The binder covers a surface built mostly from loops on its target, a 2Fe-2S ferredoxin-type domain-containing protein from the Bacteroidota/Chlorobiota group. Methionine, alanine, cysteine and tyrosine side chains offer places for nonpolar packing, while arginines, an aspartate and a short stretch of helix add charged and polar groups.

Target sequence: MAIILDIKNLNQKTILLSEKKTILHSLAENNIDWMQACGAKGRCTTCKMIILEGEEYLNSLTEAENKFLAQERLKPHERLACQAMPLENEKATISVKVPKIYQLPHIEYQD

Starting binder, a 78-residue minibinder: SEEERELELIRRLKEVMEEELDRLVEEVGEESESIRRVREEVTEEAEEFIEENAFRISAEILKAFLRDLFLYYLSLLN

Structure prediction before any mutation:
């Protein structure tokens, strides 16, 4: 199984995902610095990613994500990296970008 | 020194925090013991975040975190 995350605005970095792990977990395992203020507990939206392609390869929105969507703190086509998990697939690419507001000051992104 | 710069940055971020929390409480439009406790919970978590991440974050990231966390704790009151 080769489920790949392509981070378009971070030098088009790619990492392998696992259907048993959140995207945030996989990012951390690959030493990609990603904002998350609440300890990955779904209590904030700081780990947000904008889904450009491959949204159908992710699990359904979690209860936490639905609450933030109802509060307009999460928009359509946005997911929380601490909640999003890839579904089983033989081969898939999920393309994302880091929202400008959550870009870390010491990292160079492309927009 | 670098330590003095970090302490000053932390102090400034805590001021941003207090100002943003004031605005969030005002948006609720009521003052109650429950709202006061929500503010206290948010403050406690946000201060830890600031102290551990001062060089890594912006005021915009902090404000976004504060609003998310405040809304989260508000949702628990219902």
């Amino acid at each position: 199984m080769a489920i790949i995350l392509d981070i378009k605005n971070l030098n088009q970095k790619t990492i392998l995902l696992s259907e048993k792990k959140t995207i945030l977990h996989s990012l951390a395992e690959n030493n990609i610095d990603w904002m998350q203020a609440c300890g990955a507990k779904g209590r904030c939206t700081t780990c947000k990613m904008i889904i450009l392609e491959g949204e159908e390869y992710l699990n359904s929105l979690t209860e936490a994500e639905n609450k933030f969507l109802a509060q307009e703190r999460l928009k359509p086509h946005e997911r929380l990296a601490c909640q999003a998990m890839p579904l089983e697939n033989e081969k898939a690419t999920i393309s994302v970008k880091v929202p400008k507001i959550y870009q870390l000051p010491h990292i160079e992104y492309q927009d | 020194s670098e330590e003095e710069r970090e302490l000053e940055l932390i102090r400034r971020l805590k001021e941003v925090m207090e100002e943003e929390l004031d605005r969030l409480v005002e948006e609720v439009g009521e003052e109650s013991e429950s709202i006061r406790r929500v503010r206290e919970e948010v403050t406690e978590e946000a201060e830890e975040f600031i102290e551990e991440n001062a060089f890594r974050i912006s005021a915009e990231i902090l404000k976004a975190f504060l609003r998310d966390l405040f809304l989260y704790y508000l949702s628990l009151l219902n």

The binder's third helix supplies most of the interface, including Ile61, Phe65 and Asp68. Glu45 and Phe49 reach in from its second helix, and Arg56 from the connecting loop. All structures and effects on binding here are computed, with each outcome reflecting a model's assessment of the predicted interface, and none is measured. Each design is compared with the baseline, the best design so far.

## Design 1: Position 65

Changing the binder's phenylalanine 65 to valine is predicted to weaken binding. The ring lies against the target's Ala37, Cys38 and Cys44, whereas valine reaches only Ala37. The binder's Ile61 also loses touch with target Tyr102. The smaller side chain probably leaves this largely nonpolar patch underfilled.

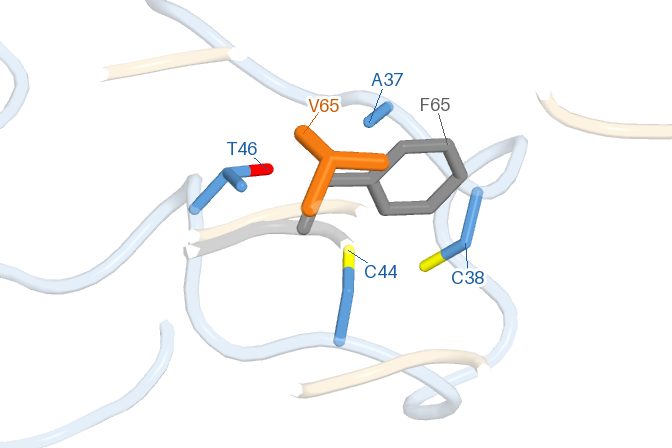
Phenylalanine 65 to valine, with the old side chain in gray, the new one in orange, and target Ala37, Cys38, Cys44 and Thr46 in blue. Throughout, dashed lines are the polar contacts of just the one model drawn; the text counts only contacts that most of the models share.

## Design 2: Positions 60, 64 and 65

With glutamate 60 to phenylalanine, alanine 64 to aspartate and phenylalanine 65 to isoleucine, computed binding goes down. The new Asp64 forms a salt bridge to target Arg73 and a hydrogen bond to target Tyr102, but Phe60 finds no lasting partner. Ile65 gains the target's Thr46 while giving up both cysteines, a loss that may outweigh the added polar bonds.

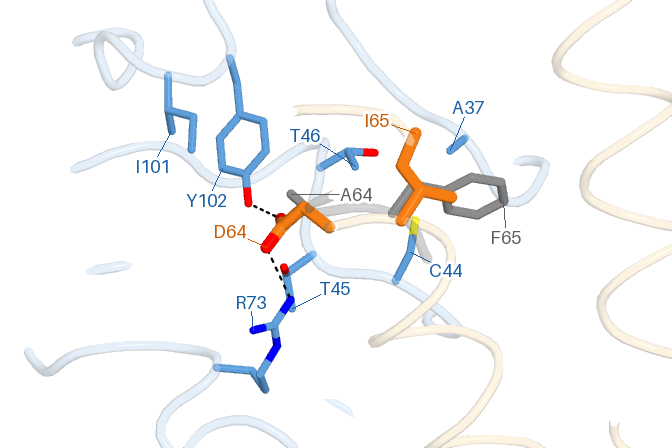
Alanine 64 to aspartate and phenylalanine 65 to isoleucine, with target residues including Ala37, Thr46, Arg73 and Tyr102.

## Design 3: Positions 49, 60 and 75

This design combines phenylalanine 49 to tyrosine, glutamate 60 to serine and serine 75 to methionine, and predicted affinity falls. The binder's Phe49 rests on target Met35 and Ala37, and tyrosine keeps only Ala37. The other two positions hardly engage the target before or after. A hydroxyl may sit poorly at this nonpolar spot, although that replacement is not tested alone.

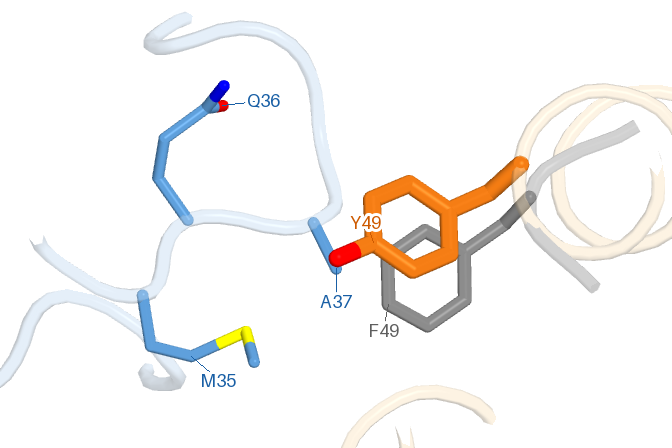
Phenylalanine 49 to tyrosine beside target Met35, Gln36 and Ala37.

## Design 4: Positions 57, 64 and 68

The replacements are isoleucine 57 to phenylalanine, alanine 64 to isoleucine and aspartate 68 to leucine. Their predicted effect is strongly negative, and the binder can no longer be placed reliably.

In the baseline, the binder's Asp68 hydrogen-bonds to the side chain and backbone of target Thr45 and pairs with the charge of target Arg73. Leucine can do none of this. That is a plausible cause, though extra bulk at binder positions 57 and 64 could contribute.

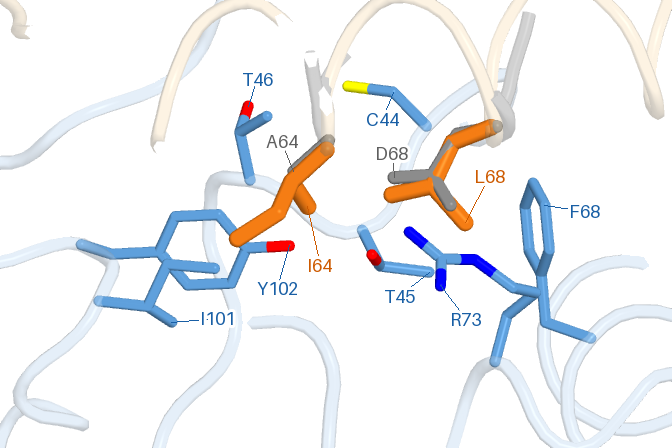
Aspartate 68 to leucine and alanine 64 to isoleucine, laid onto the earlier design's pose near target Thr45, Arg73 and Tyr102.

## Design 5: Position 13

A single replacement, leucine 13 to tyrosine, is predicted to strengthen binding. The position lies in the binder's first helix, and neither side chain makes steady contact with the target, so the contacts do not explain the gain. Tyr13 joins the baseline.

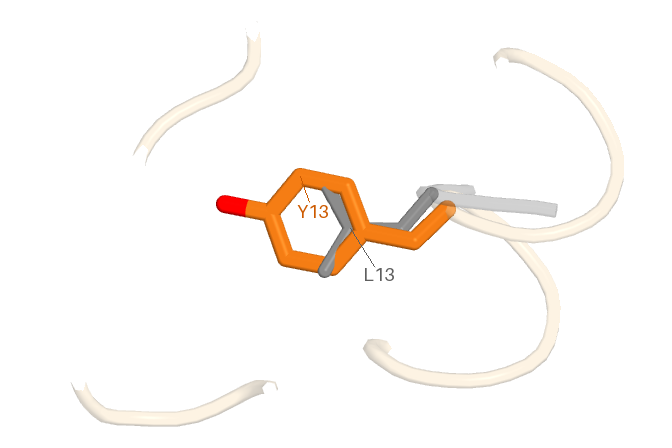
Leucine 13 to tyrosine, with no target residue close enough to be drawn.

## Design 6: Positions 45, 67 and 69

After glutamate 45 to arginine, arginine 67 to glutamine and leucine 69 to phenylalanine, predicted affinity falls sharply. No trustworthy bound arrangement emerges, leaving only the old contacts as a guide. The binder's Glu45 forms a salt bridge with target Arg43, and reversing its charge could turn attraction into repulsion. The design also enlarges Leu69, which grazes that same arginine, and replaces Arg67, which leans on target Arg73, so the blame cannot be divided.

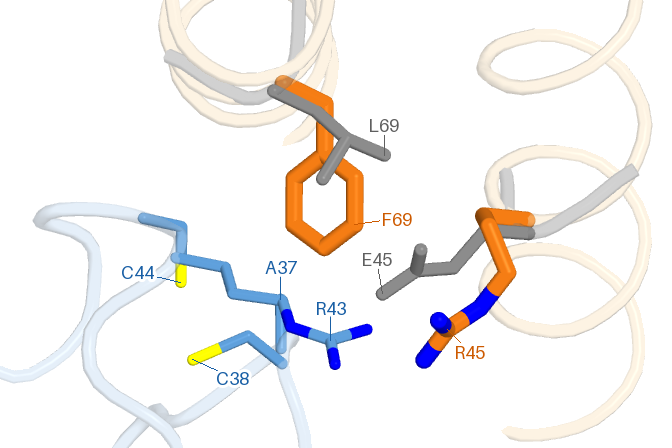
Glutamate 45 to arginine and leucine 69 to phenylalanine, with target Ala37, Cys38, Arg43 and Cys44.

## Design 7: Positions 61, 72 and 75

The design carrying isoleucine 61 to phenylalanine, tyrosine 72 to glutamine and serine 75 to tyrosine is expected to be a weaker binder. Each new side chain adds something: Phe61 reaches target Thr46, Gln72 hydrogen-bonds to target Lys67, and Tyr75 lies against that lysine. However, binder Phe49 loses target Met35, and binder Phe65 loses target Cys38. The additions may come at the cost of more useful packing.

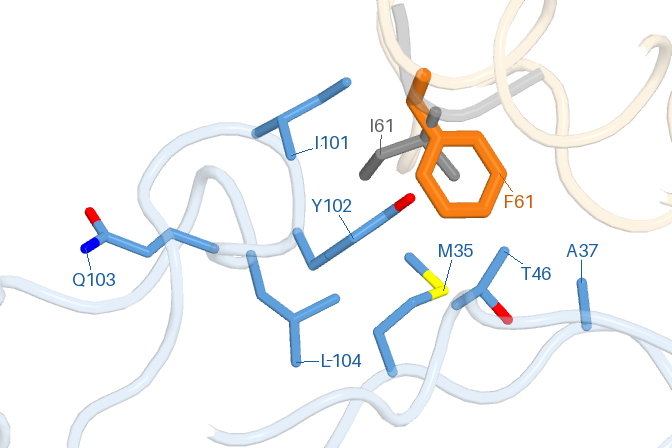
Isoleucine 61 to phenylalanine among target residues including Met35, Thr46 and Tyr102.

## Design 8: Positions 57, 60 and 68

Next come isoleucine 57 to valine, glutamate 60 to arginine and aspartate 68 to asparagine. Computed binding goes down steeply, and the binder's placement becomes uncertain. Its Ile57 and Glu60 only skim the target in the baseline, which makes position 68 the leading suspect. Asparagine has nearly the shape of aspartate but no charge to pair with target Arg73. Together with design 4, this suggests that the charge matters, although neither design isolates it.

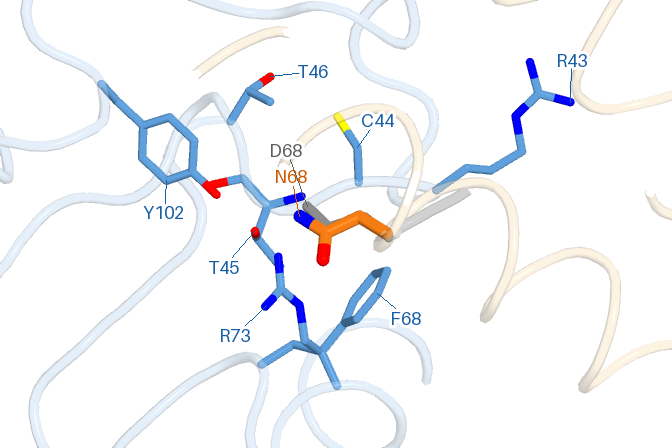
Aspartate 68 to asparagine, superimposed on the earlier design's pose near target Cys44, Thr45, Phe68 and Arg73.

## Design 9: Positions 58, 65 and 72

Serine 58 to threonine, phenylalanine 65 to alanine and tyrosine 72 to phenylalanine leave predicted affinity about the same. Ala65 gives up the ring's packing, and binder Tyr73 loses its hydrogen bond to target Arg43. Meanwhile, Thr58 settles against target Pro105, Phe72 stays on target Arg43, and binder Leu69 joins it there. The accompanying replacements may offset the missing ring. The baseline stays as it is.

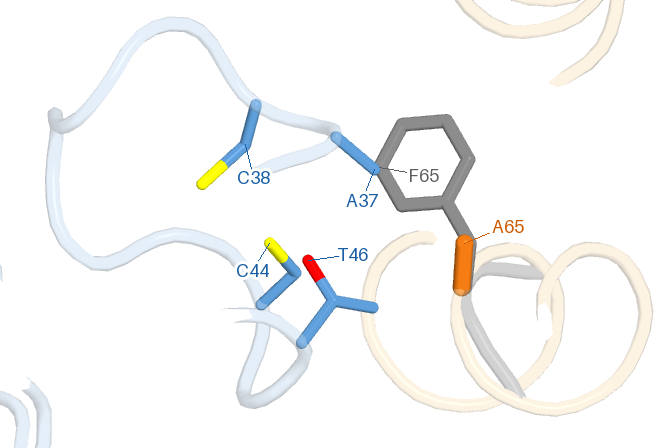
Phenylalanine 65 to alanine opposite target Ala37, Cys38, Cys44 and Thr46.

## Design 10: Positions 9, 58 and 65

With leucine 9 to arginine, serine 58 to threonine and phenylalanine 65 to tyrosine, computed binding holds roughly steady. Tyr65 keeps an aromatic ring on the target's Ala37 and Cys44 but loses Cys38. Thr58 again meets target Pro105, and binder position 9 stays out of the interface. The gain and loss may cancel, and none of these replacements is kept.

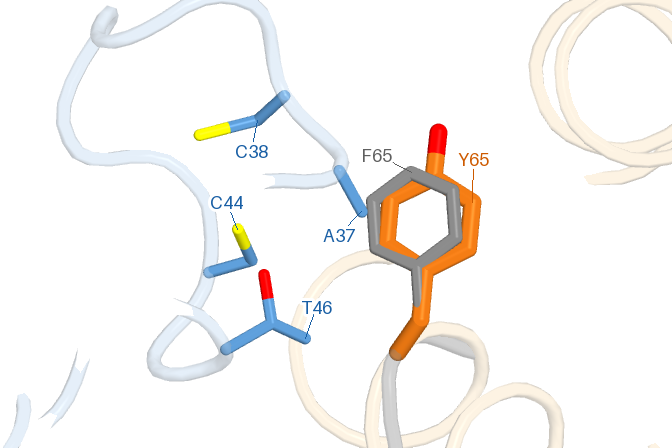
Phenylalanine 65 to tyrosine, with target Ala37, Cys38, Cys44 and Thr46.

## Design 11: Positions 33, 37 and 65

For glutamate 33 to proline, arginine 37 to glutamate and phenylalanine 65 to alanine, the predicted effect is negative. The first two sit in the binder's second helix, outside the interface. Ala65 merely brushes the target, while binder Ile61 and Leu71 lose their packing on target Tyr102 and Gln71, respectively. Without its companions from design 9, alanine may go uncompensated, though proline could also disturb the second helix.

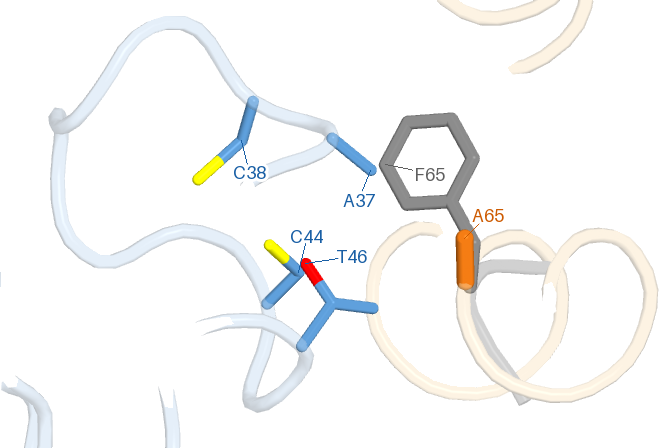
Phenylalanine 65 to alanine near target Ala37, Cys38, Cys44 and Thr46.

## Design 12: Positions 30, 64 and 72

Here the replacements are glutamate 30 to arginine, alanine 64 to serine and tyrosine 72 to phenylalanine. Predicted affinity rises, and all three enter the baseline.

Like alanine, Ser64 makes a backbone hydrogen bond to target Arg73 and sits against target Tyr102, but it also adds hydrogen bonds to both. Phe72 preserves the packing on target Arg43, Arg30 has no regular partner on the target, and binder Phe65 gains target Thr46. A small hydroxyl-bearing side chain between two polar groups is an appealing explanation, but serine cannot be credited alone.

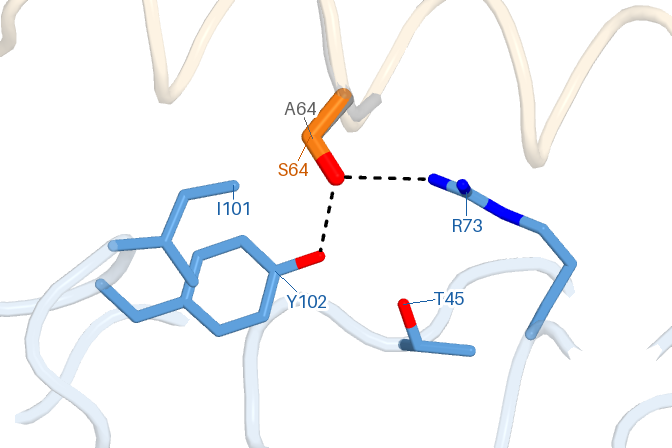
Alanine 64 to serine, with target Thr45, Arg73, Ile101 and Tyr102.

## Design 13: Positions 61, 65 and 67

Together, isoleucine 61 to phenylalanine, phenylalanine 65 to isoleucine and arginine 67 to tryptophan are predicted to weaken binding greatly. The modelled complex is too uncertain to show new contacts. In the baseline, Ile61 covers target Met35 and Tyr102, Phe65 covers the cysteine patch, and Arg67 lies along target Arg73. Reshaping all three probably spoils the helix's fit, even though it removes a close pairing of like charges.

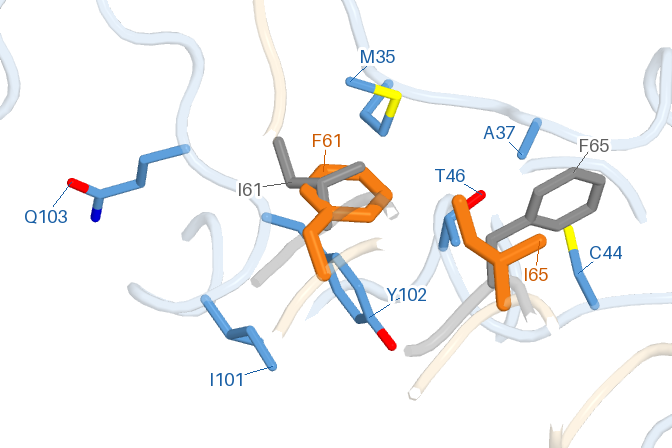
Isoleucine 61 to phenylalanine and phenylalanine 65 to isoleucine, with target residues including Met35, Ala37, Cys44 and Tyr102.

## Design 14: Positions 58, 63 and 75

Serine 58 to threonine, lysine 63 to leucine and serine 75 to aspartate have a positive predicted effect. Where Ser75 scarcely reaches target Lys67, Asp75 forms a salt bridge with it. Thr58, with its extra methyl group, rests on target Pro105, while Leu63 stays off the target. Charge pairing and snugger packing may both help, and all three replacements are carried forward.

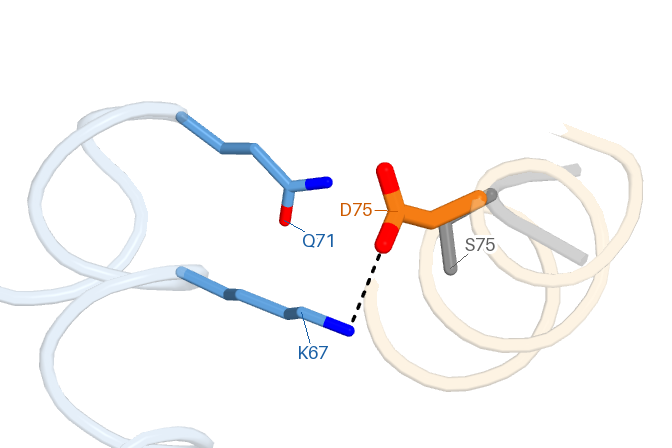
Serine 75 to aspartate beside target Lys67 and Gln71.

## Design 15: Positions 57, 69 and 73

With isoleucine 57 to leucine, leucine 69 to tyrosine and tyrosine 73 to tryptophan, the design is expected to be a much weaker binder. Tyr69 presses onto the target's Cys38, Arg43 and Cys44, while binder Phe65 loses both cysteines and target Thr46. The new ring appears to compete with its neighbor for the same surface. Trp73 also lacks the old hydrogen bond to target Arg43, and Leu57 remains peripheral.

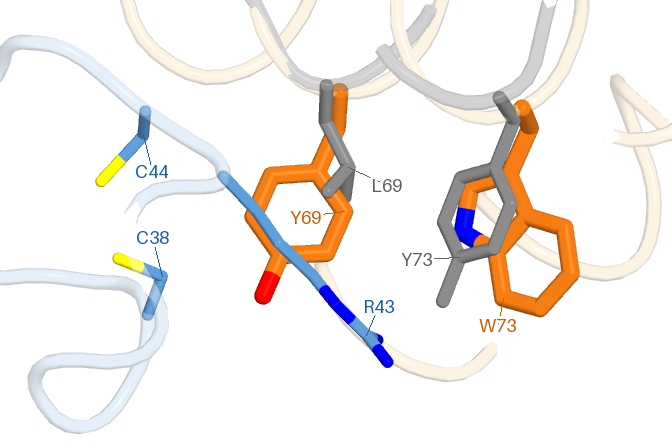
Leucine 69 to tyrosine and tyrosine 73 to tryptophan, with target Cys38, Arg43 and Cys44.

## Design 16: Positions 17, 60 and 69

After methionine 17 to isoleucine, glutamate 60 to alanine and leucine 69 to phenylalanine, computed binding goes far down. Ile17 is outside the interface, Ala60 gains target Ile101, and Phe69 lands on target Cys38 and Arg43. But binder Phe65 again loses both cysteines, and binder Glu45 loses its salt bridge to target Arg43. Designs 6, 15 and 16 all place a ring at binder position 69, which suggests crowding, although other replacements always accompany it.

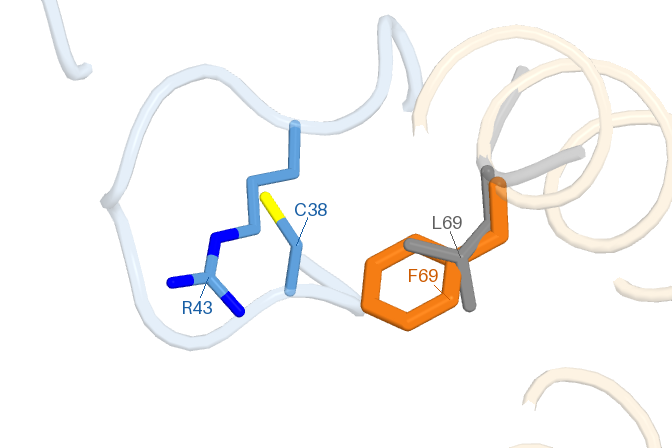
Leucine 69 to phenylalanine next to target Cys38 and Arg43.

## What this target wants

The best overall is design 14, whose predicted binding is far stronger than that of the starting binder. It carries Tyr13, Arg30, Thr58, Leu63, Ser64, Phe72 and Asp75.

Final sequence: SEEERELELIRRYKEVMEEELDRLVEEVGRESESIRRVREEVTEEAEEFIEENAFRITAEILLSFLRDLFLFYLDLLN

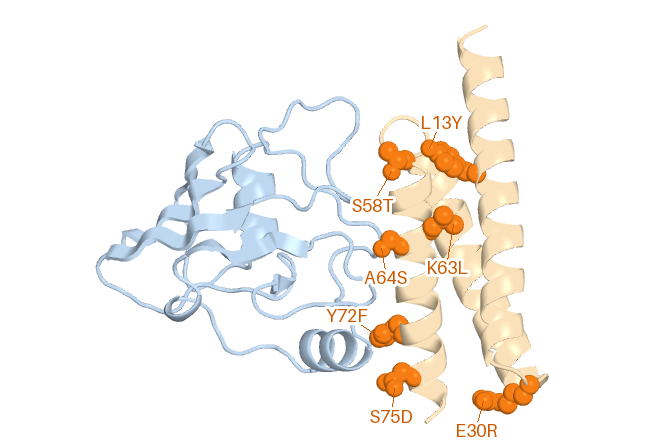
The whole final complex, with the target in pale blue, the binder in pale orange, and side chains that differ from the start as orange spheres.

The predictions favor a helix that combines polar anchoring with nonpolar packing. Aspartate at binder position 68 engages target Thr45 and Arg73. Phenylalanine at 65 covers target Ala37, Cys38, Cys44 and Thr46, though tyrosine and even alanine are tolerated in some combinations. The binder's Phe49 and Ile61 extend the nonpolar surface over target Met35.

Around this core, the favored design matches charges, pairing binder Glu45, Arg56 and Asp75 with target Arg43, Asp33 and Lys67, respectively. It has a small hydrogen-bonding serine at 64, a threonine at 58 against target Pro105, and Phe72 and Tyr73 to pack with and hydrogen-bond to target Arg43.

The predictions argue against removing the charge at binder position 68, reversing it at 45, putting valine or isoleucine at 65, or adding rings at 61 or 69. Most of that evidence comes from combined replacements, but a pattern recurs: new contacts tend not to raise predicted affinity when they pull the binder's residue 65 away from the target's cysteines.